Antibody variants against a bacterial DUF5615 domain-containing protein

The target is a bacterial DUF5615 domain-containing protein: MLRLLSDENFNGDIVRGLFLRQPDLDLLRVQDVGLRKVDDQEILDWATSNGRILLTHDRATMPDFAYERLSQGQQMSGLFVINDRMPVRQVIDELLLLIDCSEQDEWKGIVLYLPL

The starting antibody Fv, numbered sequentially along each of its heavy (H:) and light (L:) chains, is: VH: EVQLVQSGAEVKKPGSSVKVSCKASGYTFENYSIHWVRQAPGQGLEWIGEIFAKIDYTKYNQKFKDRATLTVDKSTSTAYMELSSLRSEDTAVYYCAREEDDGYDHAFLVWGQGTLVTVSS VL: DIQMTQSPSSVSASVGDRVTITCKASQSISNYLAWYQQKPGKSPKLLIYKTNTLASGVPSRFSDSGSGTDFTLTISSLQPEDFATYFCQQADDYPWTFGGGTKVEIK

All structures and effects on binding are a prediction model's presumably reasonable guesses, and none is measured.

Problem: The first trial combines H:S33K and L:D92N. H:Ser33 hydrogen-bonds to target Arg16, while L:Asp92 holds target Arg89 with a salt bridge and a backbone hydrogen bond. How does the variant compare with the start?

Solution: It is predicted to bind far more weakly and is dropped. No reliable complex emerges, but adding a positive charge near one arginine and removing a negative charge from another are both plausible causes.

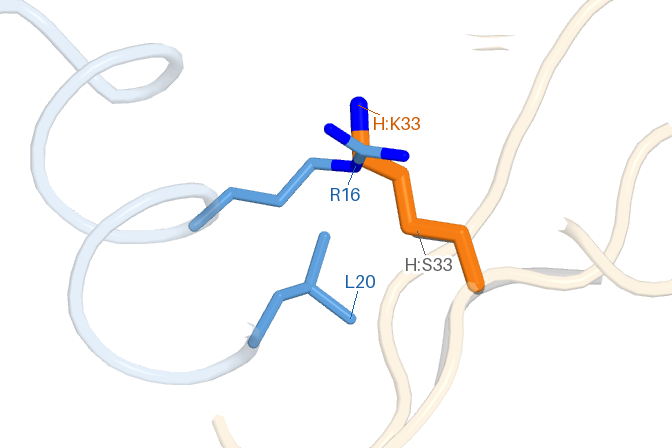
H:S33K is laid onto the earlier pose by target Arg16 and Leu20, with the old side chain gray, the new one orange and target residues blue. Only one of the repeated predictions is pictured each time, with dashes for its possible hydrogen bonds; a bond that most other predictions lack is treated as absent in the text.

Problem: H:Ser33 and H:His106 both hydrogen-bond to target Arg16. What do H:S33A and H:H106D do together?

Solution: They are predicted to boost binding greatly, giving the best design so far. H:Asp106 forms salt bridges with target Arg16 and Arg89, while H:Ala33 grazes target Leu20. Target Arg16 gains contacts with H:Ile55 and L:Tyr94 but loses its salt bridge to H:Glu99, and target Arg89 loses some contact with H:Tyr104 and L:Asp92. A carboxylate between two arginines is a likely benefit, though neither mutation is tested alone.

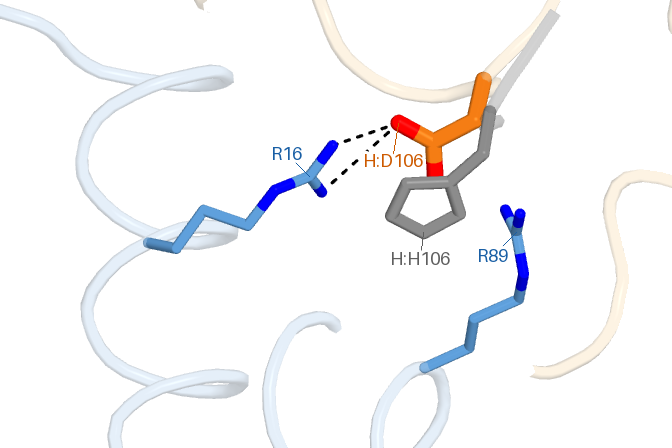
H:H106D is shown with target Arg16 and Arg89.

Problem: H:His35 now brushes target Arg16, and H:Glu99 rests against target Leu20. What follows from H:H35D with H:E99Q?

Solution: The pair is expected to enhance affinity and is carried forward. H:Asp35 has no lasting target contact, and H:Gln99 only skims target Arg16 and Leu20. Target Arg89 now has both a backbone hydrogen bond and a salt bridge with L:Asp92, but loses its bond to the H:Tyr104 backbone. Relocating the negative charge may help indirectly, though the contacts give no clear explanation.

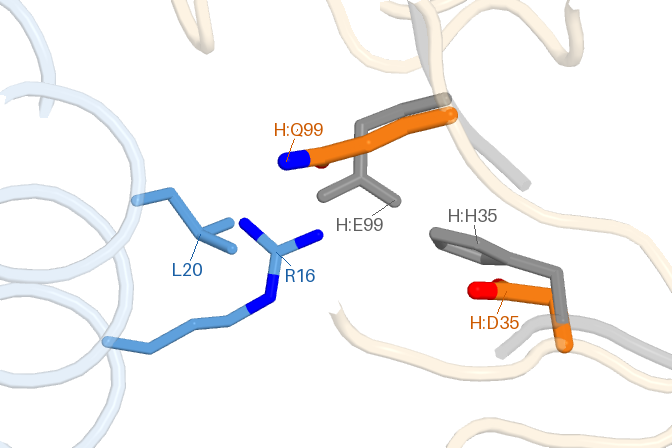
H:E99Q and H:H35D appear with target Arg16 and Leu20.

Problem: H:Ile55 lies against target Val15, Arg16 and Phe19, and its backbone bonds to target Arg29. The L:Ala91 backbone bonds to target Arg89. How do H:I55Q and L:A91Q fare?

Solution: This variant is a much poorer predicted binder and is set aside. Its placement is uncertain. Polar glutamine may suit the hydrophobic patch less well than isoleucine, or may crowd the space around L:Ala91.

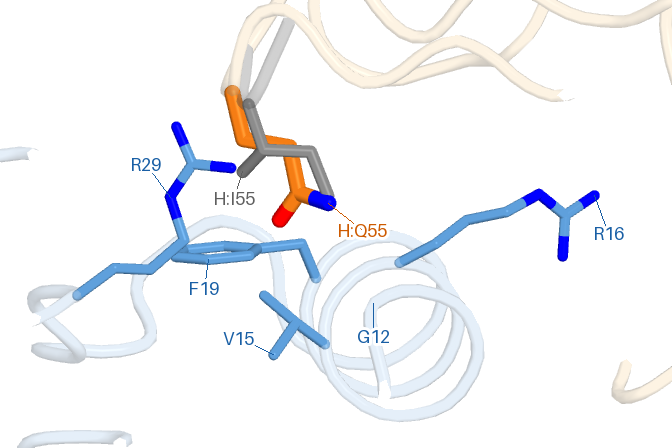
H:I55Q is shown among target Gly12, Val15, Arg16, Phe19 and Arg29.

Problem: H:Phe52 packs against target Arg16, Phe19 and Leu20, and L:Asp92 pairs with target Arg89. What is the effect of H:F52D plus L:D92G?

Solution: They are predicted to diminish binding sharply, so neither stays. The model cannot settle on a complex. Losing an aromatic ring on a greasy surface could be responsible, as could losing the acid beside target Arg89.

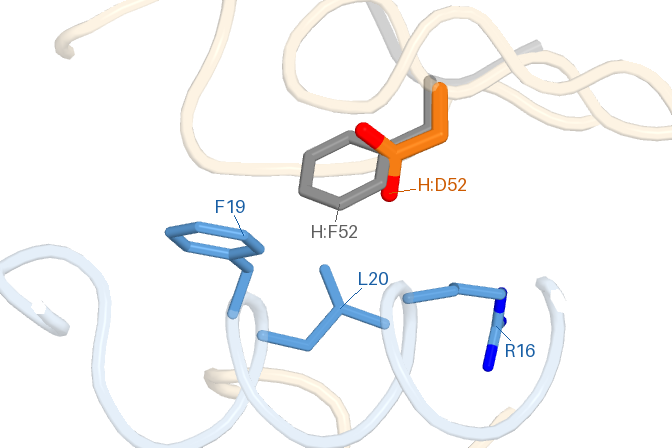
H:F52D is overlaid on the earlier pose with target Arg16, Phe19 and Leu20.

Problem: H:Lys54 lies along target Phe19 and hydrogen-bonds to the backbone of target Pro23. What does H:K54S do alone?

Solution: It is expected to reduce affinity greatly and is not kept. Serine makes no stable target contact, and target Arg89 trades its bonds with L:Asp92 for one with the H:Tyr104 backbone. Lysine's length probably matters, letting its carbon chain cover the ring while its amine reaches a backbone carbonyl.

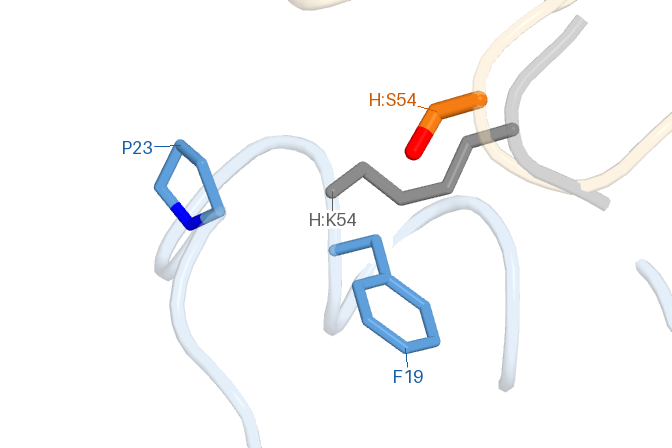
H:K54S appears with target Phe19 and Pro23.

Problem: H:Glu50 presses against target Arg16 in a salt bridge, while H:Gln99 lightly touches target Arg16 and Leu20. What happens with H:E50Y and H:Q99Y?

Solution: The variant is predicted to bind much more weakly, leaving the best design so far unchanged. With no dependable structure, the likely suspects are the lost charge pair and crowding by two large rings.

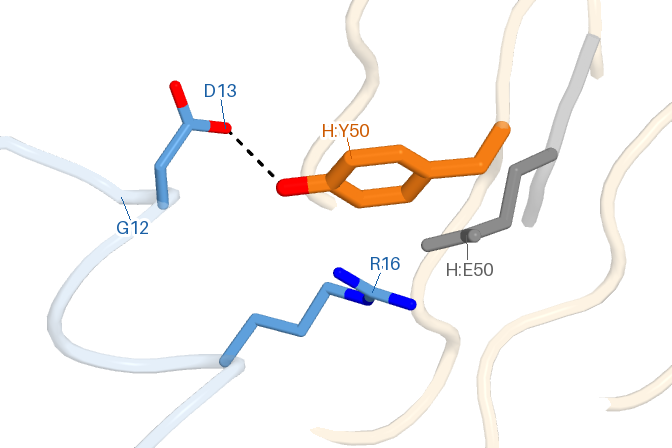
H:E50Y is shown with target Gly12, Asp13 and Arg16.

Problem: H:Tyr32 grazes target Leu20, and H:Gly103 just reaches target Leu20 and Arg21. Where do H:Y32L and H:G103E lead?

Solution: The result is a poorer predicted binder and is discarded. H:Leu32 has no steady partner on the target, and H:Glu103 brushes target Arg21 without forming a salt bridge. H:Ala33 settles onto target Leu20, but the L:Asp92 backbone releases target Arg89. Either mutation might disturb the shape of its loop.

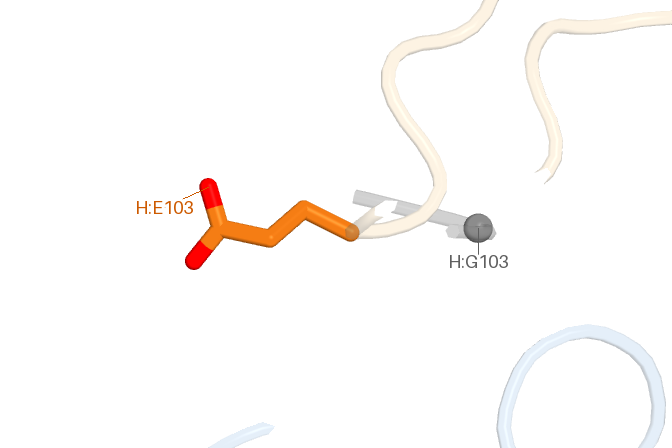
H:G103E is shown with the old binder laid onto the new pose and no target residue near enough to draw.

Problem: On the light chain, L:Tyr32 packs against target Arg89. How does L:Y32D change things?

Solution: It is predicted to diminish binding, so tyrosine stays. L:Asp32 still touches target Arg89 and adds a salt bridge, but that arginine loses its salt bridge to H:Asp106 and its bond to the L:Asp92 backbone. The new acid seems to compete with existing partners while giving up a broad aromatic face.

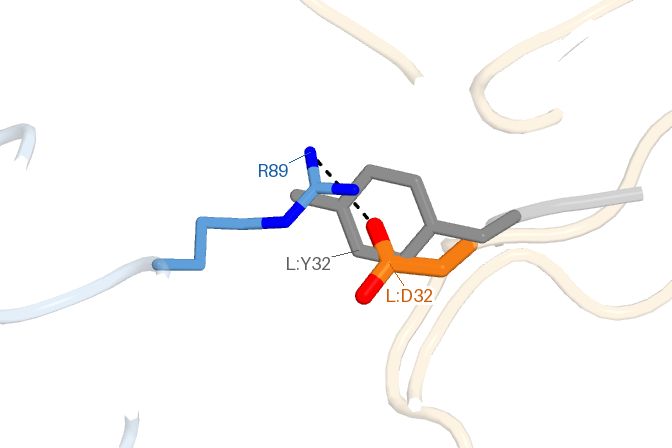
L:Y32D appears beside target Arg89.

Problem: H:Asn31 sits against target Pro23. What comes of H:N31R?

Solution: The variant is predicted to bind about as tightly as the best design so far, which is retained. H:Arg31 keeps the proline contact and hydrogen-bonds to the backbone of target Leu20, while H:Lys54 loses its bond to target Pro23. The gain and loss may cancel.

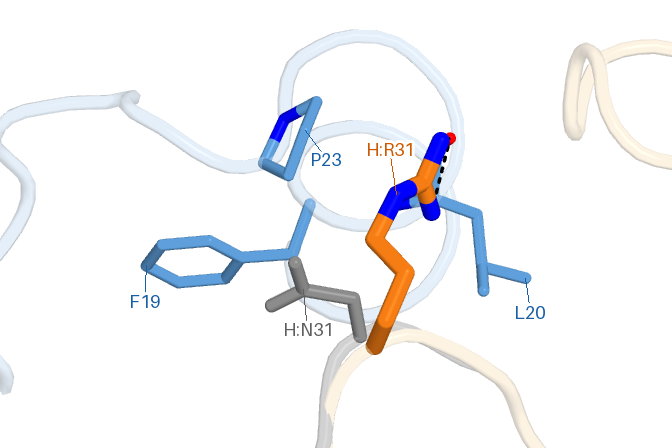
H:N31R is shown with target Phe19, Leu20 and Pro23.

Problem: H:Asp56 has no consistent target contact, while H:Lys59 forms a salt bridge with target Asp13. What do H:D56S and H:K59S bring?

Solution: Together they are expected to reduce affinity steeply, and both are dropped. No trustworthy binding mode is found. The missing salt bridge is the simpler explanation, although H:Asp56 might support the loop.

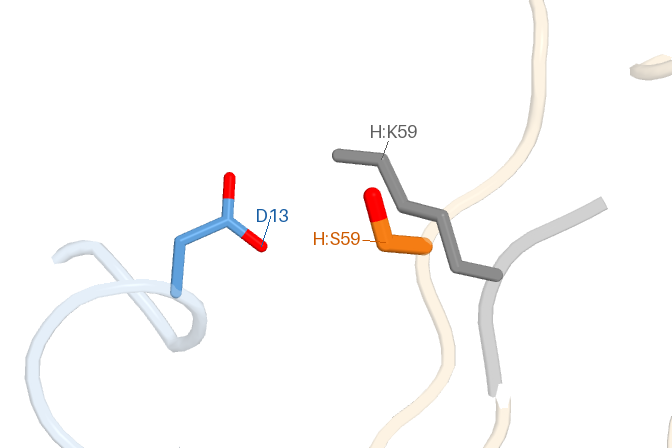
H:K59S appears with target Asp13.

Problem: H:Tyr57 covers target Gly12 and Arg16 and hydrogen-bonds to target Asp13, while H:Asp102 skims target Arg21. How does a trial of H:Y57K with H:D102F turn out?

Solution: It yields a far poorer predicted binder, which is not carried forward. The complex is too uncertain to read, and this trial cannot separate the two mutations.

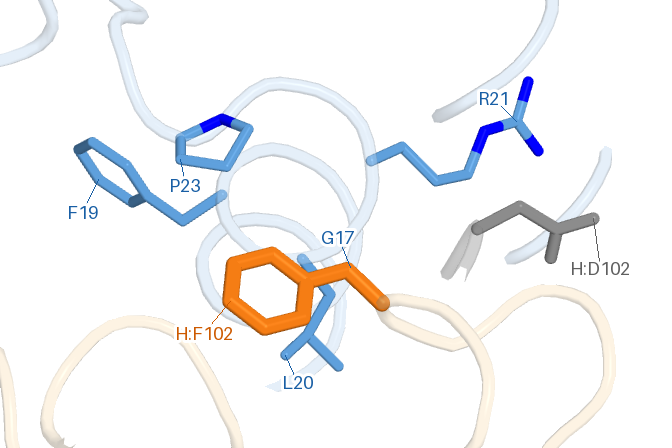
H:D102F is laid onto the earlier pose with target Gly17, Phe19, Leu20, Arg21 and Pro23.

Problem: What if H:Y57K comes alone, replacing the same tyrosine at target Gly12, Asp13 and Arg16?

Solution: This variant too is predicted to bind far more weakly and is rejected. Again it has no clear placement. H:Y57K thus suffices for a large loss, while the effect of H:D102F remains unknown. Lysine could in principle pair with target Asp13, but it lacks the flat ring and may repel target Arg16.

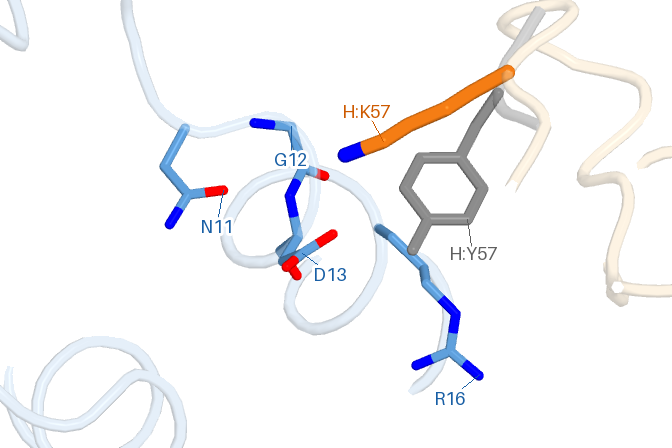
H:Y57K is overlaid on the earlier pose with target Asn11, Gly12, Asp13 and Arg16.

Problem: H:Phe52 contacts target Arg16, Phe19 and Leu20, and the L:Ala91 backbone bonds to target Arg89. What about H:F52P with L:A91D?

Solution: The pair is predicted to diminish binding severely and is left behind. No convincing complex forms. Proline removes the aromatic ring and may bend the loop, while aspartate may fit poorly in alanine's place. Both trials replacing H:Phe52 suggest that its ring matters, but each includes a second mutation.

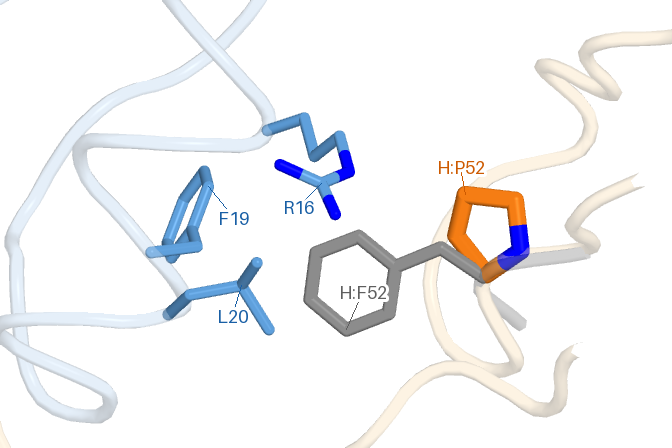
H:F52P is placed on the earlier pose with target Arg16, Phe19 and Leu20.

Problem: L:Tyr94 hydrogen-bonds to target Arg16. What does L:Y94W do?

Solution: The variant is predicted to bind more tightly, and the mutation is kept. L:Trp94 packs against target Arg16 in place of the hydrogen bond, while L:Asp92 loses both its bonds to target Arg89. The larger ring probably offers the arginine a better surface, perhaps through a cation–π interaction.

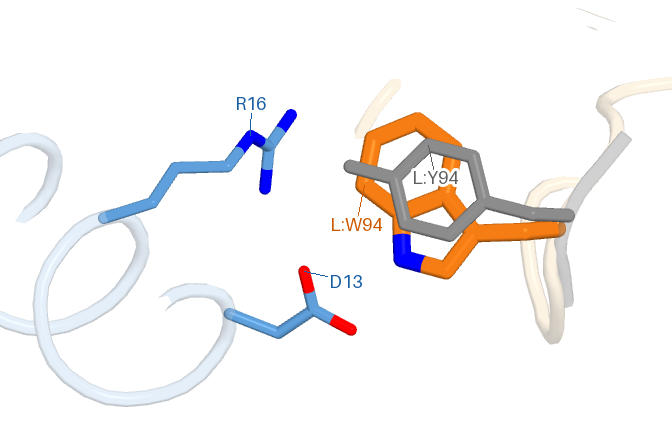
L:Y94W is shown with target Asp13 and Arg16.

The best design overall carries H:S33A, H:H35D, H:E99Q, H:H106D and L:Y94W, and is predicted to bind far more tightly than the start: VH: EVQLVQSGAEVKKPGSSVKVSCKASGYTFENYAIDWVRQAPGQGLEWIGEIFAKIDYTKYNQKFKDRATLTVDKSTSTAYMELSSLRSEDTAVYYCARQEDDGYDDAFLVWGQGTLVTVSS VL: DIQMTQSPSSVSASVGDRVTITCKASQSISNYLAWYQQKPGKSPKLLIYKTNTLASGVPSRFSDSGSGTDFTLTISSLQPEDFATYFCQQADDWPWTFGGGTKVEIK

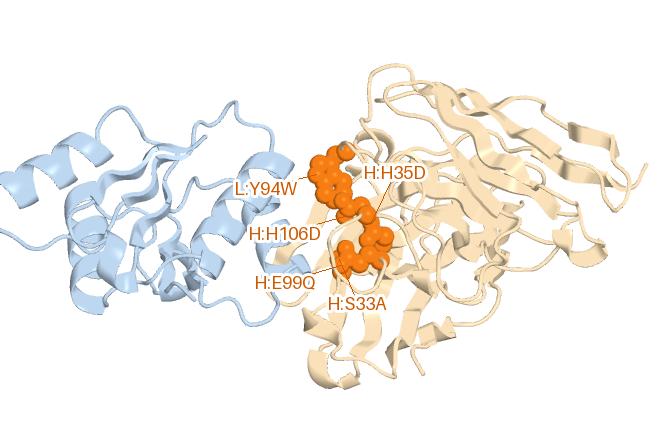
The final complex has the target in pale blue, the binder in pale orange and side chains that differ from the start as orange spheres.

The predictions favor surrounding target Arg16 with acids and aromatic rings: salt bridges from H:Glu50 and H:Asp106, and packing from H:Phe52, H:Tyr57 and L:Trp94. The neighboring helical patch of target Val15, Phe19 and Leu20 appears to suit hydrophobic side chains such as H:Phe52 and H:Ile55. A long side chain with a hydrogen-bond donor, H:Lys54, spans target Phe19 and Pro23, while H:Lys59 and the hydroxyl of H:Tyr57 meet target Asp13. At target Arg89, the favored design keeps the ring of L:Tyr32 and the backbone bond from the small L:Ala91.

The predictions argue against new positive charge near target Arg16, against shortening H:Lys54, and against exchanging interface rings for charged side chains. An added salt bridge or hydrogen bond may bring no predicted gain when existing ones are lost along with it.